# Mutating a helical minibinder against a DUF371 domain

A tyrosine on a loop, flanked by acidic residues, marked the binding site on the target, a DUF371 domain-containing protein from Euryarchaeota. The binder was a 71-residue minibinder with two helices. All structures and binding outcomes came from computed predictions, not from measurements.

Target sequence: MDEVIHATGHEHVTATHESTLELTSDDFLTPAGDCIVGIEADRVPADFDPAFVEACQDATAEITATLSTADQEARITGRGHPGLSFENDRSLVIRTSEYVDDRTVMIDADAAAADLDRELVDALAAGASVTMRLTVE

Starting binder sequence: HNHNENESEEEKLKKQIRHLMKQLQRKIERFKEAKKKGDKDARDILDDIENILYRIEFLIQMLIQAEKENQ

Folding the sequences together gives this model.
Amino acid sequence: MDEVIHATGHEHVTATHESTLELTSDDFLTPAGDCIVGIEADRVPADFDPAFVEACQDATAEITATLSTADQEARITGRGHPGLSFENDRSLVIRTSEYVDDRTVMIDADAAAADLDRELVDALAAGASVTMRLTVE
Amino acid sequence: HNHNENESEEEKLKKQIRHLMKQLQRKIERFKEAKKKGDKDARDILDDIENILYRIEFLIQMLIQAEKENQ
């Protein structure tokens, strides 16, 4: 079961945040947004299919985020949690911690923005289109 | 007919700022509770607060610019 989000890189993508990675529907980015790897996301947690959401609301669910540009791919794995609300209408966040808020779509992730290969980050900083596929098992 | 979408840029910016201010207030309350309990979530909440503040500052600067241009 999966959800697909299309977004765009931006010249200010730095991907230096050590504990989170974010996609946002905002149409702007400055270097202070150091967890943000894509803007103008076409879907946000509030848009996700209820069946996908229900599957993620389980502490034993395994969630995989596959982040892709034309030539690069990163894969981040973590888990679900009953407290994941999927109510945020602006951004989604992957967290290496166990913290849950309304943006959180994955906890205990094995990577954050700072862990992405710099070739992928360079493509995002050049403005490449990016796709995130969230899969829950 | 929904052909007239005449909400001004200033009104859109103000709505976005108000929404973020409400989120900020909630996060500040969560941060105070986490600090009181010695909860490890305090750091995550503080990072979220910084993230919200960055967006608010950007939108306020856009609002100031829009107001100057409408004088």

Binder helix 2 initially made most of the contacts, from the target's Tyr99, past its charged Arg95, Arg103 and Glu22, to its Phe28. Each mutant was built from and compared with the working design, the best one up to that point.

## 1. Q16D and H19Y

On binder helix 1, Gln16 grazed target Arg90 and His19 grazed target Asp89. Replacing both was predicted to impair binding. Asp16 formed a salt bridge with Arg90 and Tyr19 lay against the same arginine, but binder Tyr54 lost its packing with target Thr30 and Gly33. The gains may not have covered that loss.

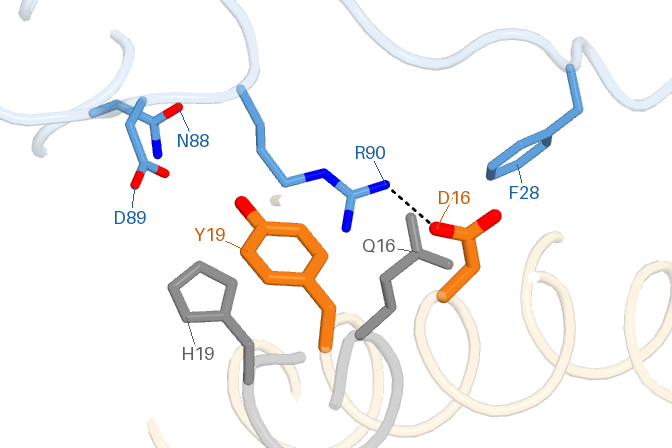
Q16D and H19Y near target Asp89 and Arg90, with old side chains in gray, new ones in orange and target residues in blue. These views use one predicted model apiece and draw its polar contacts as dashes; the discussion ignores those that don't recur across predictions.

## 2. R30F, D44W and R55N

Binder Arg30 brushed target Tyr99, while binder Asp44 rested against that ring and hydrogen-bonded to target Ser97. On helix 2, Arg55 formed salt bridges with target Glu22 and Asp26 and also contacted Thr24 and Phe28. The predicted effect was strongly negative, and no reliable complex emerged. Asparagine probably lacked the reach and charge to replace Arg55, although the new aromatics could also have crowded Tyr99.

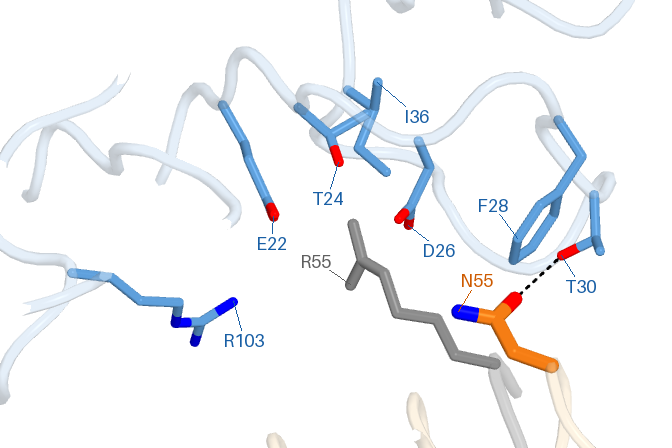
R55N beside target Glu22, Thr24, Asp26 and Phe28.

## 3. D41N and D48K

On binder helix 2, Asp41 lay against target Tyr99, and Asp48 paired with target Arg95 and Arg103. This mutant was expected to reduce affinity sharply and could not be placed with confidence. A lysine facing two arginines was the likelier cause, though D41N was not tested separately.

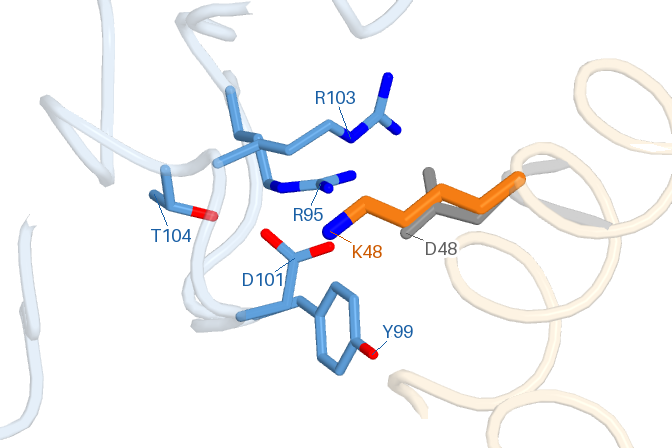
D48K, overlaid on the earlier design's pose, near target Arg95, Asp101 and Arg103.

## 4. N51L

Asn51, midway along binder helix 2, hydrogen-bonded to target Glu22. Leucine was predicted to impair binding. It only skimmed target Glu22, Ala32, Gly33, Cys35 and Arg103, apparently giving up a polar bond without finding a snug hydrophobic pocket.

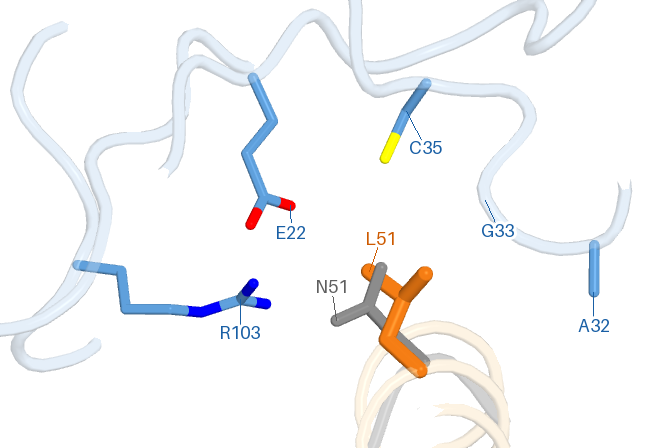
N51L among target Glu22, Ala32, Gly33, Cys35 and Arg103.

## 5. R30Y and D48E

Binder Arg30 sat at the edge of target Tyr99, and binder Asp48 bridged target Arg95 and Arg103. Together these mutations were expected to reduce affinity greatly, leaving the binding geometry uncertain. Glutamate kept the charge, so either its extra methylene misplaced the carboxylate or the ring at position 30 may have fitted poorly.

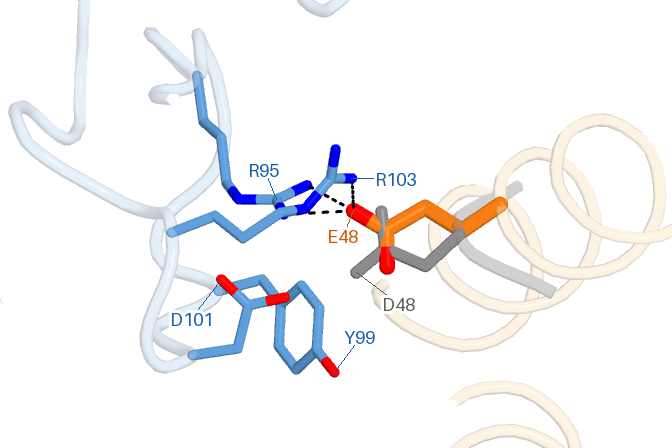
D48E near target Arg95, Asp101 and Arg103.

## 6. D44L, D48E and F58L

All three positions lay on binder helix 2. Asp44 contacted target Ser97 and Tyr99, Asp48 engaged Arg95 and Arg103, and Phe58 rested on Phe28 and Thr30. The predicted effect was large and negative, with no dependable model of the complex. The recurrence of D48E suggested that length mattered there, but the two leucines could have contributed.

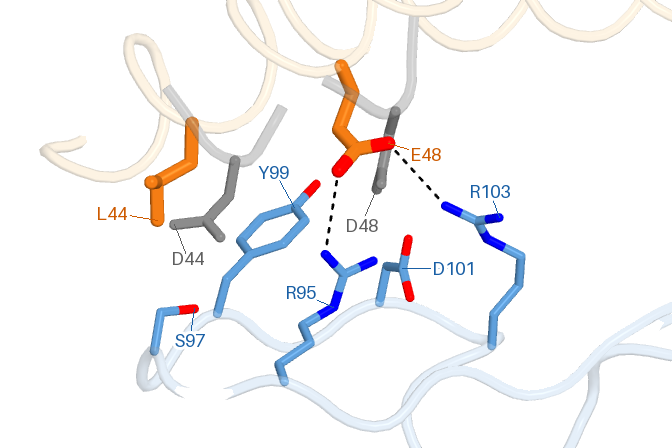
D44L and D48E near target Arg95, Ser97, Tyr99 and Arg103.

## 7. K27L and R55N

Lys27, on binder helix 1, hydrogen-bonded to target Tyr99 and paired with Asp101, while binder Arg55 paired with target Glu22 and Asp26. Changing both was predicted to impair binding severely, and the binder's position was unresolved. Neither replacement could form a salt bridge, which plausibly weakened two separate parts of the interface.

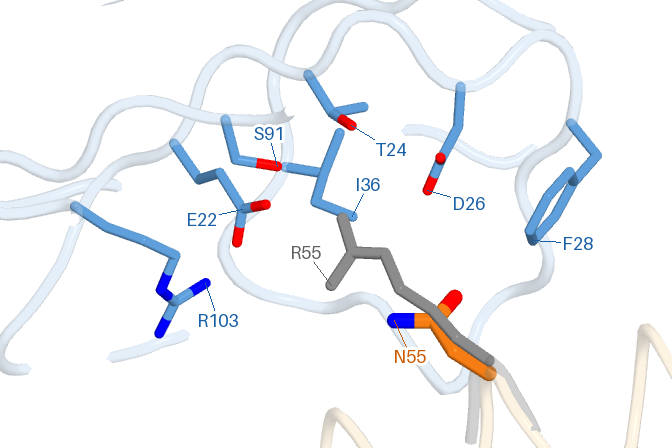
R55N, overlaid on the earlier design's pose, near target Glu22, Asp26 and Phe28.

## 8. H19Y and L20Y

On binder helix 1, His19 lightly touched target Asp89, and Leu20 had no consistent partner. The two tyrosines were expected to enhance affinity substantially, and this mutant became the working design.

Both rings packed against target Arg90, with Tyr19 hydrogen-bonding to target Asn88 and Tyr20 to Asp26. Binder Phe58 also reached target Pro31, although binder Arg55 lost its bridge to Asp26 and Tyr54 lost contact with Thr30 and Gly33. Tyrosine probably suited this patch because its ring can lie along an arginine while its hydroxyl finds a polar partner. The contrast with mutant 1 suggested that Tyr20 helped, that Asp16 had hurt, or both.

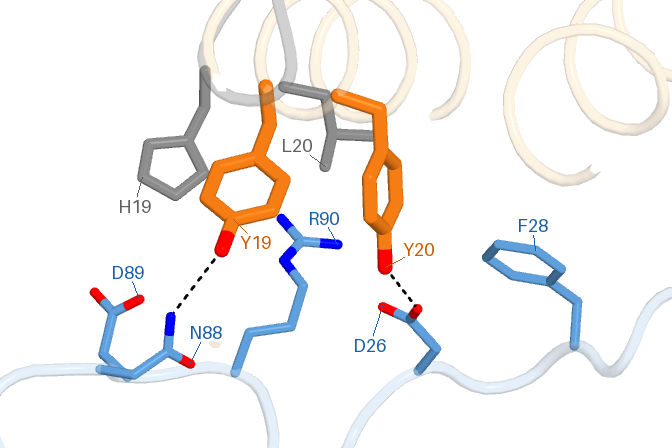
H19Y and L20Y beside target Asp26, Asn88 and Arg90.

## 9. Y20K, N51W and R55Y

In the working design, Tyr20 engaged target Asp26 and Arg90, Asn51 skirted target His17, Ala32, Asp34 and Cys35, and Arg55 contacted target Glu22 and Phe28. A steep negative effect was predicted, and no convincing complex was obtained. Possible causes included repulsion between Lys20 and Arg90, crowding by Trp51 and loss of the Glu22 salt bridge.

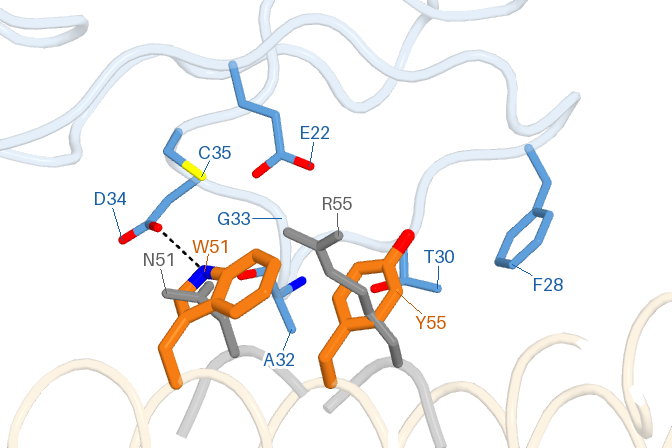
N51W and R55Y near target Glu22, Phe28, Ala32 and Cys35.

## 10. K40E

Lys40, on binder helix 2, made only glancing contact with target Glu98. Reversing its charge left predicted affinity essentially unchanged, so the mutation was not kept. Glu40 had no stable partner, consistent with a peripheral position, while binder Asp47 gained a hydrogen bond to target His17 without evident benefit.

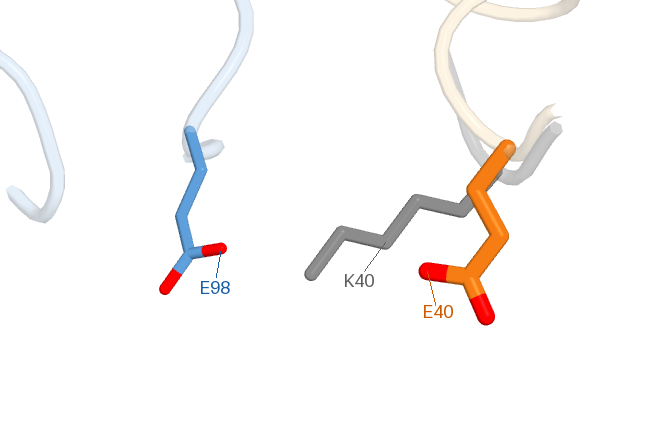
K40E near target Glu98.

## 11. Y54G

Tyr54, on binder helix 2, packed against target Ala32. Removing its side chain was expected to reduce affinity. Gly54 made only faint contact with target Thr30 and Ala32, and glycine's flexibility may also have loosened the helix.

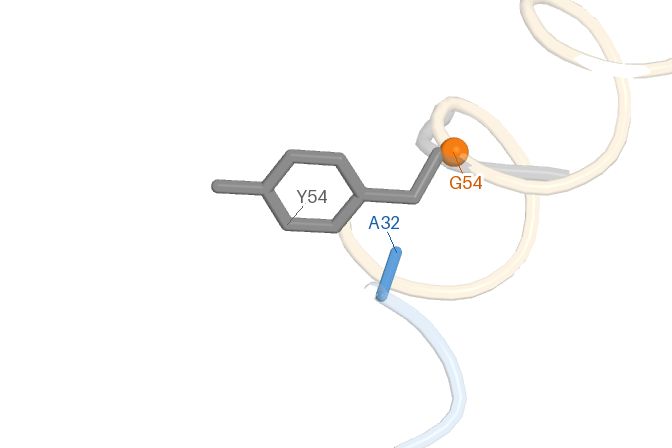
Y54G beside target Ala32.

## 12. E29R, D41V and D44V

Glu29, on binder helix 1, had no persistent target contact. Binder Asp41 and Asp44 both lay against target Tyr99, and Asp44 also hydrogen-bonded to Ser97. The predicted effect was positive, and all three mutations entered the working design.

Both valines packed on Tyr99, while Arg29 remained unengaged. Binder Gln23 and Arg26 gained a hydrogen bond and a salt bridge, respectively, with target Asp102, and binder Asp47 bonded to His17. The Lys27 hydrogen bond to Tyr99 and the Phe58 contact with Pro31 were lost. Nonpolar side chains probably suited the ring better than carboxylates did, and the added net positive charge may have complemented the acidic loop. No mutation could be credited individually.

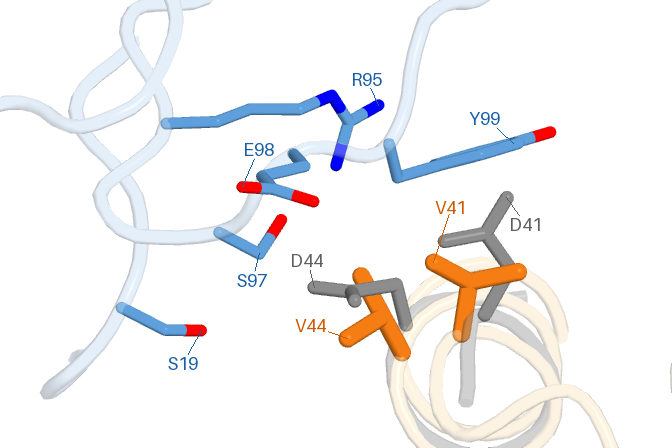
D41V and D44V near target Ser97, Glu98 and Tyr99.

## 13. A66T

Ala66, near the end of binder helix 2, had no regular contact with the target. The predicted effect of threonine was neutral, and alanine was retained. Thr66 likewise lay away from the interface.

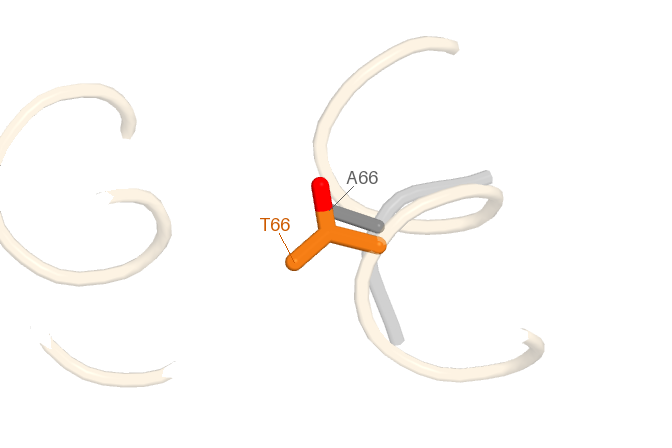
A66T, with no target residue close enough to be drawn.

## 14. R30D

Arg30, on binder helix 1, brushed target Tyr99 and Val100. Aspartate was predicted to improve binding and was carried forward. Binder Asp30 both packed against Tyr99 and hydrogen-bonded to it, as binder Lys27 now did too, although the bond from binder Asp47 to target His17 disappeared. A short hydrogen-bond acceptor seemed to fit beside the tyrosine better than arginine. The aromatics tried here earlier had accompanied other mutations, so their own effects remained unknown.

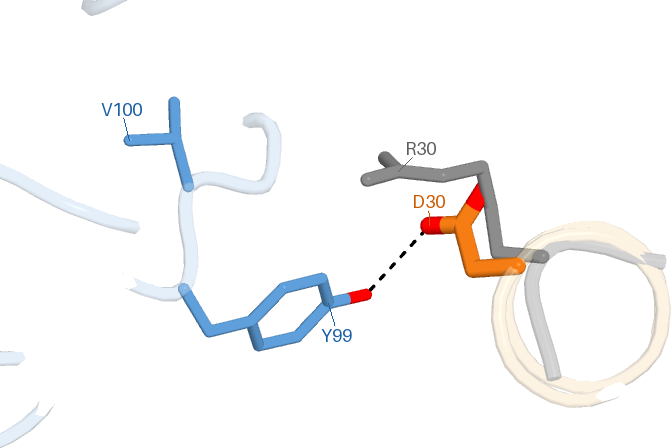
R30D beside target Tyr99 and Val100.

## 15. K32I

Lys32, on binder helix 1, had no lasting target partner. Isoleucine was expected to make little difference to affinity and was not adopted. It also stayed clear of the target, which probably explained the indifference.

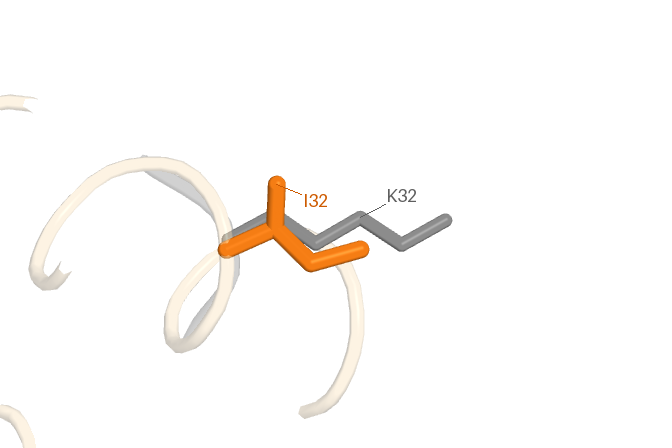
K32I, with no target residue within drawing range.

## 16. Y54S and F58Y

On binder helix 2, Tyr54 lay against target Ala32, and Phe58 against target Phe28 and Thr30. Predicted binding stayed about the same, and the working design was retained. Tyr58 preserved both contacts, whereas Ser54 only grazed Ala32. The ring at position 54 might therefore have been dispensable, with glycine's earlier penalty arising from the backbone, unless Tyr58 compensated for its loss.

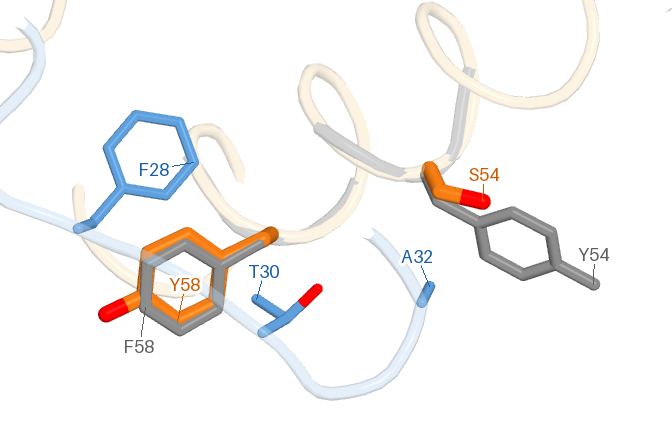
Y54S and F58Y near target Phe28, Thr30 and Ala32.

## What the predictions favored at this site

Mutant 14 was the best overall, carrying H19Y, L20Y, E29R, R30D, D41V and D44V. Its interface was modelled confidently, and it was predicted to bind far better than the starting design.

Final binder sequence: HNHNENESEEEKLKKQIRYYMKQLQRKIRDFKEAKKKGDKVARVILDDIENILYRIEFLIQMLIQAEKENQ

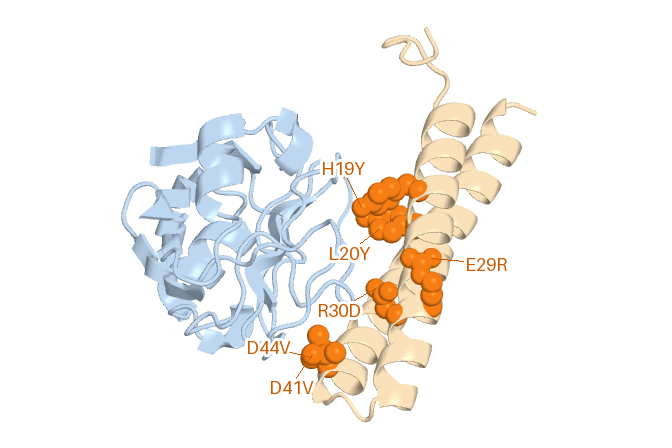
The final complex, with the target in pale blue, the binder in pale orange and the side chains that differ from the start as orange spheres.

The predictions favored surrounding target Tyr99 with aliphatic side chains (binder Val41, Val44 and Ile45) and hydrogen-bonding partners (binder Lys27 and Asp30). They also favored tyrosines at binder positions 19 and 20, which in the final model engaged target Asn88 and Arg90, and target Asp26, respectively. Target Phe28 was covered by an aromatic residue at binder position 58, phenylalanine or apparently tyrosine, together with Leu59.

Charge pairs completed the interface. Binder Asp48 faced target Arg95 and Arg103, binder Arg55 faced Glu22, and binder Lys27 and Arg26 faced Asp101 and Asp102. Every mutant that replaced Asp48, Arg55 or Lys27 fared far worse in prediction, though always with other mutations present, so these residues seemed best preserved. The predictions also argued against leucine in place of the polar Asn51 and against glycine at position 54, and showed no gain from the mutations tried at peripheral binder positions 32, 40 and 66.